# Designing a minibinder against ribosomal protein bS16

The target is small ribosomal subunit protein bS16 from Chloroflexus aggregans.

Target sequence: MVKIRLRRTGKTKQPSYRIVVADSRSPRDGKFIETIGYYLPTRQPKVLEVNADRARYWLGVGAQPTDVVVKLLKRVNILDEQGKVVAES

Starting binder sequence: SMSIDELMRKIEDKIAELGKAPPSEKERIVDEIVDLVRRALFQLKSAEQGRRLKRLARRAYKLIPDKQRLLKKKIQRYFQVLDAIIEEFIEENQ

Modelled complex:
């Protein structure tokens, strides 16, 4: 099963994440298929950058975002309030 | 998809185009540069590549007239984003 999840980066107490597509059997911070975003919540300004085209592609082929990733994708308007993919305009 | 080296070369080409363009054309070229910078962000593998990308973004920034402040801000946003990502790579290698 393919998931879209946060991969923790850095060794400090300041959480930093990549948004990655990975096999669900891979360790959280291990092997992954593709990076589709950066989530650096403790930076000023906060960093949330998502490659919308790649996110839509993986969601369209059945990749399962974790609950945290769903919230982030809603924040950048890739998912709507119901968790459905927002159509491109 | 394009490699990081191909993306960097395309950004350099667009910077050259930006430098020759009259102010009325700069917005289109800046939007293209921003798109390429965003695509390169997701292919960075090292702090060195991040610093190279930041240098390219800075070159583009300097070619935008100061009175086109909104265009300058479109690029300026990525200085802080790139600084944060470069720091992430440095910490990851420690």
């Amino acid at each position: 099963m393919v998931k879209i999840r946060l991969r923790r980066t850095g060794k400090t107490k300041q959480p930093s994440y990549r948004i990655v597509v990975a096999d669900s059997r891979s360790p959280r911070d291990g092997k992954f298929i593709e990076t589709i975003g950066y989530y650096l919540p403790t930076r000023q300004p906060k960093v949330l950058e998502v490659n919308a085209d790649r996110a839509r592609y993986w969601l369209g082929v059945g990749a399962q975002p974790t609950d945290v990733v769903v919230k982030l994708l809603k924040r950048v308007n890739i998912l709507d309030e119901q968790g459905k993919v927002v159509a491109e305009s | 998809s394009m490699s990081i080296d191909e993306l960097m070369r395309k950004i350099e080409d667009k910077i050259a185009e930006l430098g020759k363009a009259p102010p009325s054309e700069k917005e289109r070229i800046v939007d293209e540069i921003v798109d390429l910078v965003r695509r390169a962000l997701f292919q960075l593998k090292s702090a060195e590549q991040g610093r190279r990308l930041k240098r390219l973004a800075r070159r583009a920034y300097k070619l935008i007239p100061d009175k086109q402040r909104l265009l300058k801000k479109k690029i300026q946003r990525y200085f802080q984003v790139l600084d944060a990502i470069i720091e992430e790579f440095i910490e990851e290698n420690q």

All structures and changes in binding described here are computed predictions, not measurements.

## Helices 2 and 4 around target Tyr38

The first variant carries E88Q/F89V, in helix 4 of the binder, and the predicted verdict is essentially unchanged binding. Binder Glu88 hydrogen-bonds to target Thr9 and rests against it. Gln88 does the same and also meets target Ser16 and Tyr38, so the hydrogen bond does not seem to need a charge. At binder position 89, both phenylalanine and valine only graze target Arg18. Neither edit is kept.

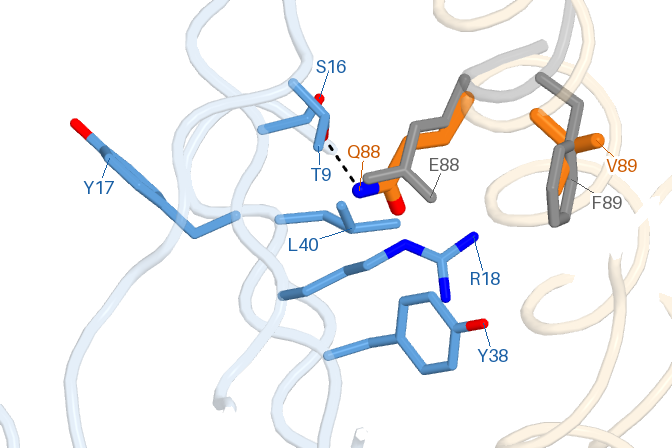
E88Q/F89V near target Thr9, Ser16, Arg18 and Tyr38, with old side chains in gray, new ones in orange and target residues in blue. Each close-up shows one of several predicted models, with close polar atoms joined by dashes; some don't hold up in repeat predictions, and the text doesn't count them.

With L41I/L44E, the binder is predicted to hold the target about as firmly as before. Binder residue 41, in helix 2, hydrogen-bonds to target Tyr38 through its backbone, and isoleucine preserves that bond. In the adjoining binder loop, Leu44 has no consistent partner, whereas Glu44 forms a salt bridge with target Arg18 and lies against target Phe32. Binder Val81 also picks up a contact with target Tyr38. These additions bring no clear benefit, and the edits are dropped.

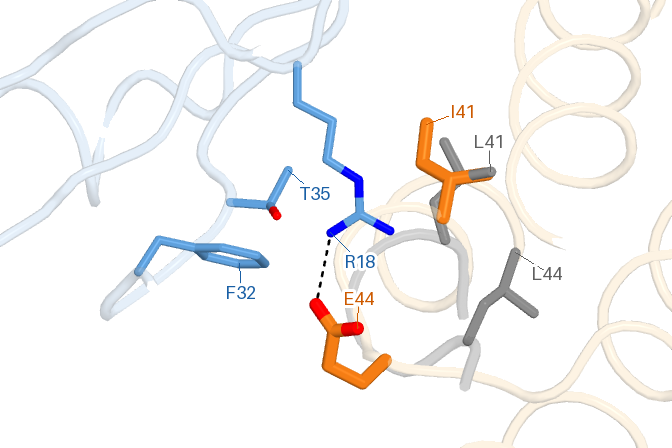
L41I/L44E with target Arg18, Phe32 and Thr35, the old binder superimposed on the new pose.

Owing to R38V/F42H, both in helix 2, the modelled complex weakens greatly. In the starting design, binder Arg38 forms a salt bridge with target Glu49 and a hydrogen bond to the backbone of target Val50. Binder Phe42 spreads across target Ile36, Gly37, Tyr38, Glu49, Val50 and Asn51. The variant cannot be placed reliably on the target, so its contacts are unknown. Valine cannot supply arginine's polar bonds, and histidine is smaller and more polar than phenylalanine, so either edit could be responsible. Both are discarded.

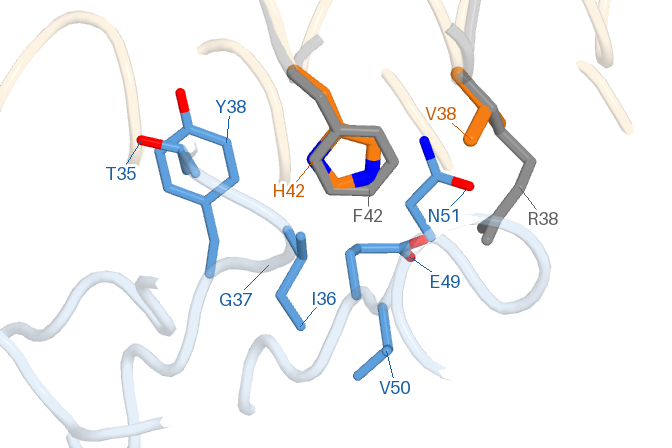
R38V/F42H laid onto the earlier pose, with target Ile36 to Tyr38 and Glu49 to Asn51.

For Q80V/E92R, both in helix 4, the computed verdict is about the same binding. Binder Gln80 only brushes target Pro45, while Val80 leans on target Arg43. Binder Glu92 forms salt bridges with target Arg7 and Arg18, and Arg92 gives up both and brings a positive charge close to Arg18. That looks unfavorable, and the contacts do not explain why no cost appears, unless the valine compensates. The starting design remains the best design so far.

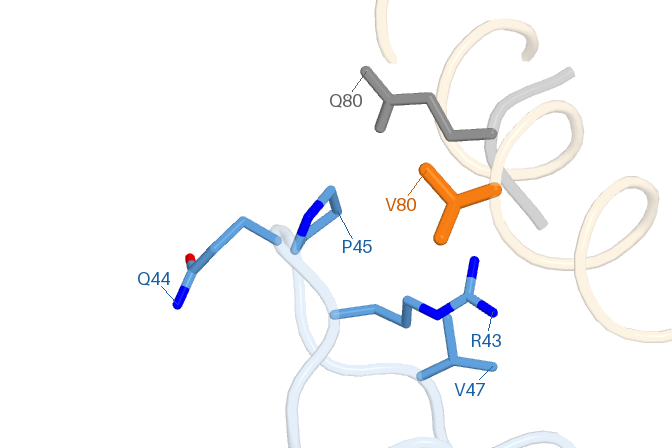
The Q80V edit beside target Arg43, Gln44, Pro45 and Val47.

With F42A/E92K, the binder is expected to hold the target far less firmly, and no dependable arrangement of the two emerges. Alanine removes the binder's ring from the patch around target Gly37 and Tyr38. Lysine puts a positive charge where binder Glu92 pairs with two target arginines. Since the previous variant tolerates a positive residue at 92, the missing ring is the likelier cause, though the pair does not separate the two effects. Neither edit is carried forward.

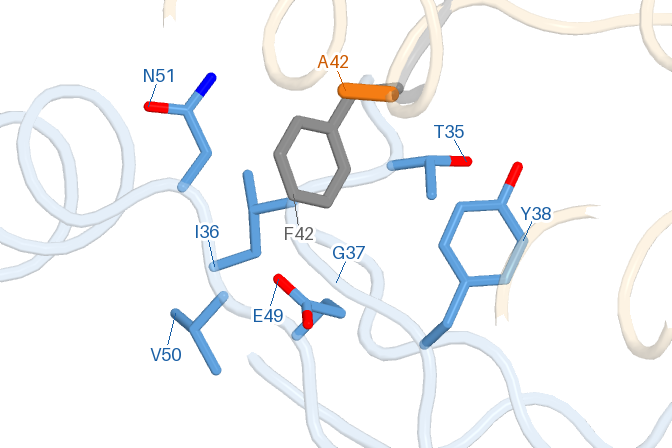
The F42A edit laid onto the earlier pose, with target Ile36, Gly37, Tyr38 and Glu49 to Asn51.

## Helix 4 and the surface from target Tyr38 to Val47

Owing to I85M/F89W, the predicted complex weakens. Binder Ile85 sits against target Tyr38, as does Met85. Trp89 lacks even the faint contact that binder Phe89 makes with target Arg18, and in helix 2, binder Phe42 loses touch with target Ile36. A flexible methionine or a bulky tryptophan may alter how the helices sit, but neither is tested alone. The variant is set aside.

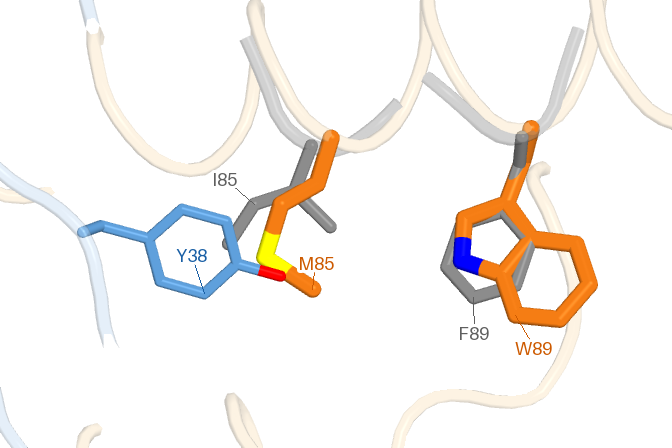
I85M/F89W with target Tyr38, the old binder superimposed on the new pose.

The verdict on A84V/E88L is a large improvement in predicted binding. Binder Ala84 reaches only target Arg43, whereas Val84 fits among Leu40, Arg43, Pro45 and Val47. One helical turn along, binder Leu88 gives up glutamate's hydrogen bond to target Thr9, but stays against that residue and adds target Tyr38. Nearby, binder Glu91 gains a salt bridge with target Arg43. Binder Glu92 loses its bridge to target Arg7 and now touches and hydrogen-bonds to Thr9.

A plausible reading is that the two aliphatic side chains cover more of the target's nonpolar surface, while Glu92 takes over as the polar partner of Thr9. The share due to each edit is unknown. Both are kept, and this variant becomes the best design so far.

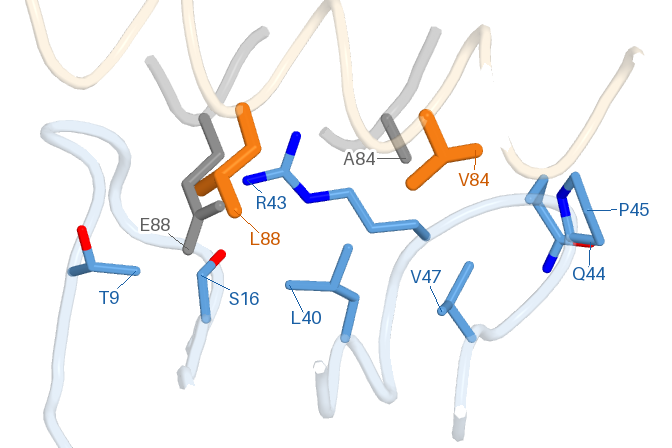
A84V/E88L among target Thr9, Leu40, Arg43, Pro45 and Val47.

## Binder position 42 and the target's strands

With F42E added to that design, the binder is predicted to hold the target much less firmly, and its position becomes too uncertain to read contacts from. Here the edit at 42 stands alone. The ring of binder Phe42 covers the strand residues around target Gly37, whose lack of a side chain probably leaves room for a broad, flat group. Glutamate offers much less nonpolar surface and would bring a negative charge near target Glu49. Phe42 stays.

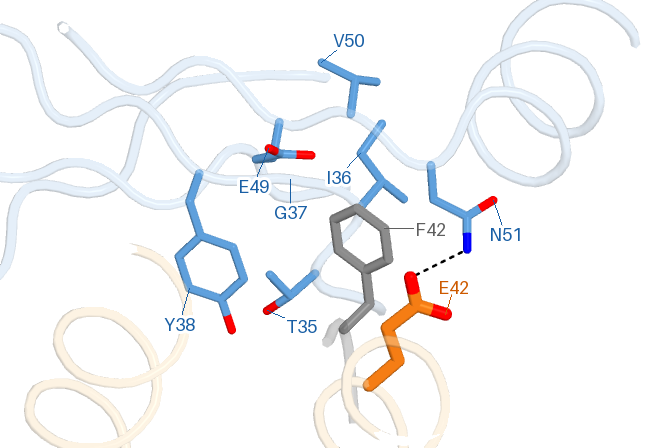
F42E beside target Ile36, Gly37, Tyr38, Glu49, Val50 and Asn51.

Owing to F42Q/Q80I, the computed complex weakens sharply, again with no trustworthy binding geometry. In the best design so far, binder Gln80 rests on target Pro45, a small contact beside the broad footprint of binder Phe42. Glutamine at 42 is neutral, which suggests that losing the ring is harmful even without charge repulsion, although a contribution from Ile80 cannot be excluded. Both edits are dropped.

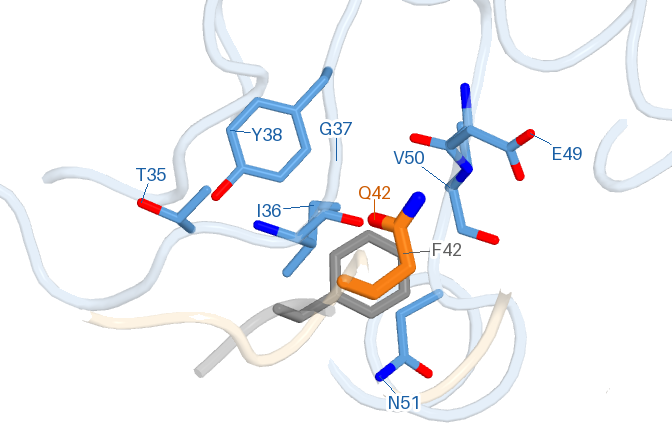
The F42Q edit with target Thr35 to Tyr38 and Glu49 to Asn51.

## Target Thr9, Arg18 and the neighboring surfaces

On F89I, in helix 4, the predicted verdict is improved binding. In the best design so far, binder Phe89 lies against target Arg18, while the smaller Ile89 hardly reaches it, so direct contacts do not explain the gain. Isoleucine may let its neighbors settle more easily. Size alone is not an established rule, however, since valine here, paired with E88Q in the starting design, brings no gain. The edit is kept, and the best design so far now carries A84V/E88L/F89I.

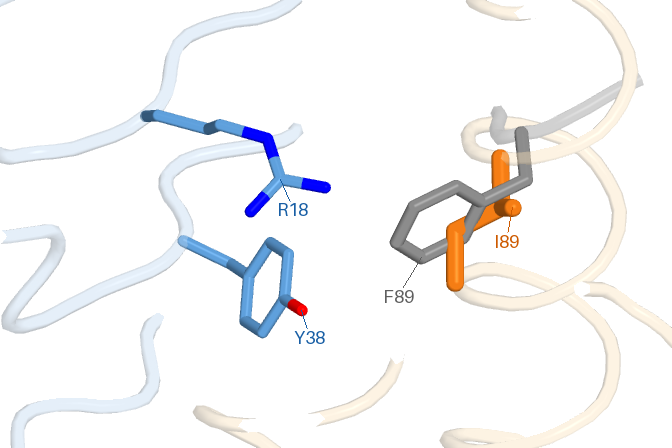
F89I near target Arg18 and Tyr38.

With E92H, the modelled binder holds the target far less firmly. Binder Glu92 touches and hydrogen-bonds to target Thr9 and forms a salt bridge with target Arg18. His92 does none of this and lies against target Phe32, and the binder shifts. Binder Leu41 loses its backbone hydrogen bond to target Tyr38, and binder Gln80 and Val84 part from target Pro45 and Arg43, respectively. New contacts, from binder Arg38 and Tyr78 to target Glu49 and from binder Leu88 to target Arg18, evidently do not compensate. The carboxylate appears to help position this end of helix 4, and Glu92 is retained.

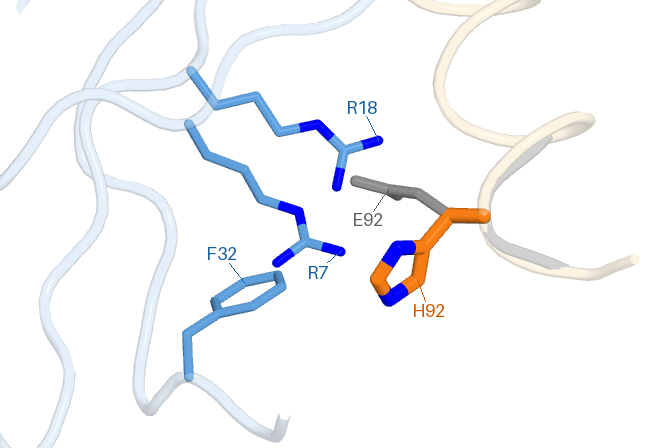
E92H with target Arg7, Arg18 and Phe32, the old binder superimposed on the new pose.

After Q80R, the complex is predicted to stay about as stable as before. Binder Arg80 rests on target Pro45 just as Gln80 does. Both side chains have methylene groups that can lie against a proline ring, and the added charge finds no salt-bridge partner, which may be why little changes. The edit is not adopted.

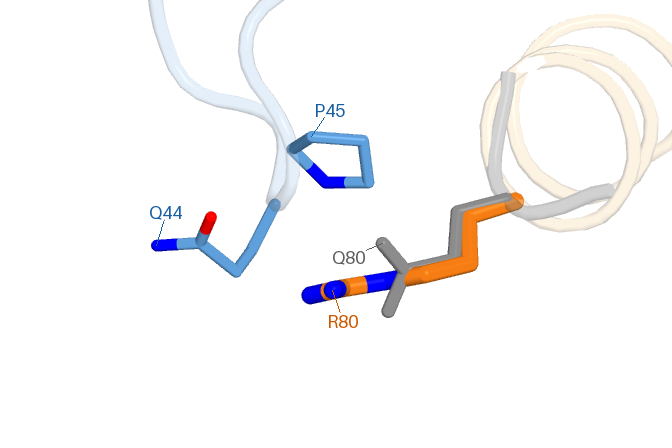
Q80R beside target Gln44 and Pro45.

The verdict on L88I is greatly reduced binding in the prediction. Binder Leu88 contacts target Thr9, Tyr38 and Leu40 in the best design so far, and Ile88 keeps the first two but trades Leu40 for Ser16. Elsewhere, the backbone hydrogen bond from binder Leu41 to target Tyr38 disappears, binder Val84 leaves target Val47, and binder Glu91 loses its bridge to target Arg43, although binder Glu92 regains target Arg7.

The two side chains are equal in size and similarly hydrophobic, so shape is the likely cause. Isoleucine branches closer to the backbone and may keep the helix from seating in the same way. Leu88 stays.

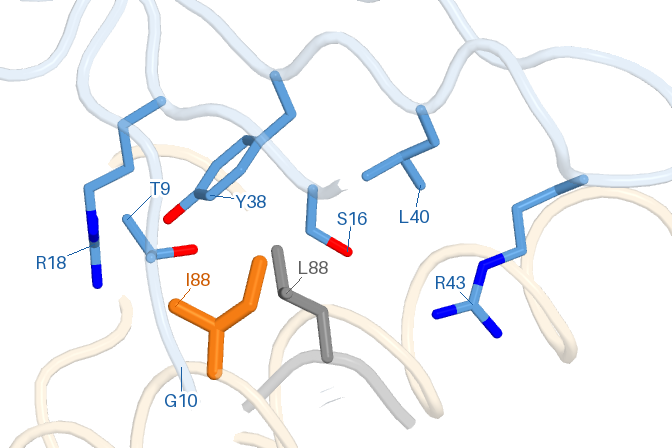
L88I among target Thr9, Ser16, Tyr38, Leu40 and Arg43.

With F42R/E91A, the binder is expected to grip the target much more weakly, and no reliable placement is found. Arginine puts a flexible, charged chain where binder Phe42 covers the target's strands, and any attraction to target Glu49 is not enough to rescue the variant. Alanine removes the side chain of binder Glu91, which touches target Gly10 and Lys11, hydrogen-bonds to the Lys11 backbone and pairs with target Arg43. The outcome matches the other replacements of Phe42, so the separate value of Glu91 remains unknown. Neither edit is kept.

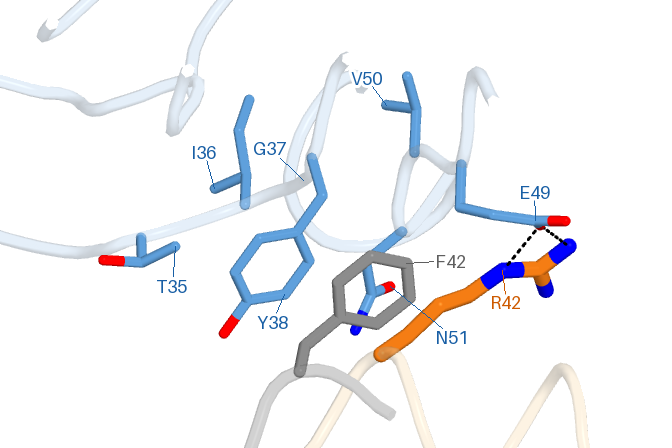
The F42R edit with target Ile36 to Tyr38 and Glu49 to Asn51.

Owing to E92A, the predicted complex weakens greatly. Binder Ala92 has no lasting contact with the target, so the links to target Thr9 and Arg18 are gone. Binder Leu41 again loses its hydrogen bond to target Tyr38, and binder Val84 separates from target Val47. Binder Gln80 moves from target Pro45 to the backbone of Gln44, and binder Tyr78 engages target Glu49. Because alanine adds no bulk, the loss of glutamate's interactions is a better explanation than crowding. The edit is discarded.

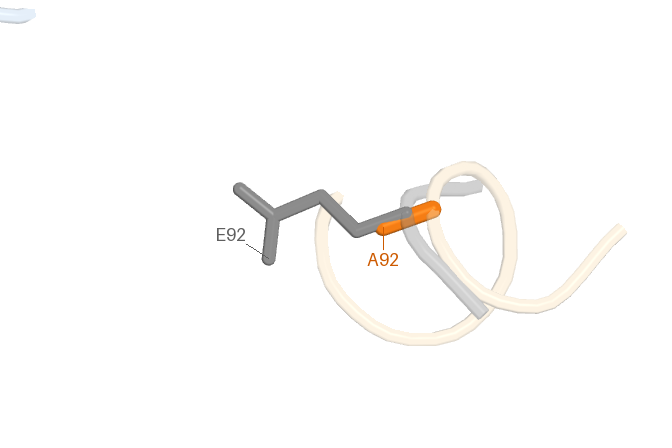
E92A with the old binder superimposed on the new pose and no target residue near enough to draw.

For E92D, the computed verdict is a large reduction in binding. Binder Asp92 keeps the negative charge and the salt bridge with target Arg18, but neither touches nor hydrogen-bonds to target Thr9. Binder Val84 and Glu91 also lose their packing against target Val47 and Lys11, respectively. Aspartate is one methylene shorter and probably cannot serve both partners at once, so Glu92 stays.

The tolerance of Q80V/E92R fits this reading. In the starting design, binder Glu88 supplies the hydrogen bond to target Thr9, and Glu92 may become critical only after it inherits that role.

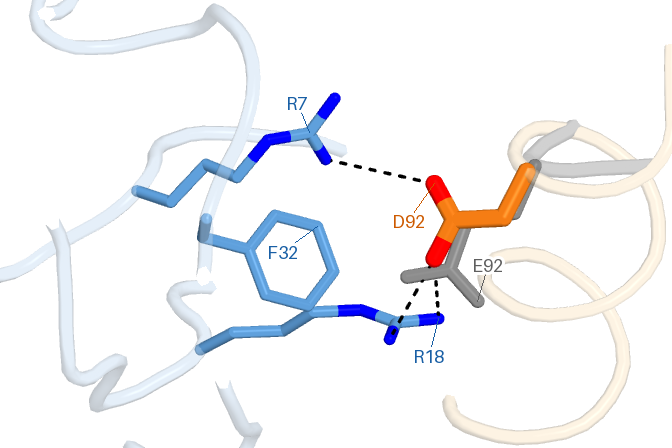
E92D with target Arg7, Arg18 and Phe32, the old binder superimposed on the new pose.

## The interface as a whole

The best design overall carries A84V/E88L/F89I. It is predicted to bind far better than the starting design, and its interface is modelled with confidence.

Final binder sequence: SMSIDELMRKIEDKIAELGKAPPSEKERIVDEIVDLVRRALFQLKSAEQGRRLKRLARRAYKLIPDKQRLLKKKIQRYFQVLDVIIELIIEENQ

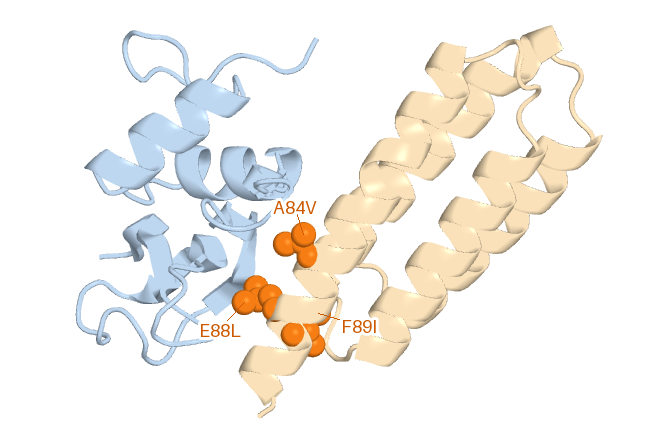
The final complex, with the target in pale blue, the binder in pale orange and the side chains changed by A84V/E88L/F89I as orange spheres.

On helix 2 of the binder, the predictions favor phenylalanine at 42, lying across target Ile36 to Tyr38 and Glu49 to Asn51. Every variant with a small, polar or charged replacement fares far worse, though only F42E is tested alone. Around it, binder Arg38 and Arg77 (in helix 4) pair with target Glu49, and the backbone of binder Leu41 hydrogen-bonds to target Tyr38.

On helix 4, they favor a nonpolar face of Val84, Ile85 and Leu88 against target Tyr38, Leu40 and Val47, with isoleucine preferred to phenylalanine at the peripheral position 89. The end of the helix is acidic: binder Glu91 pairs with target Arg43, and position 92 needs the full length of glutamate to reach both target Thr9 and Arg18. Binder positions 44 and 80 appear more permissive.

The predictions argue against removing the Phe42 ring, exchanging Leu88 for isoleucine, introducing I85M/F89W together, or shortening or neutralizing Glu92 once the nonpolar face is in place.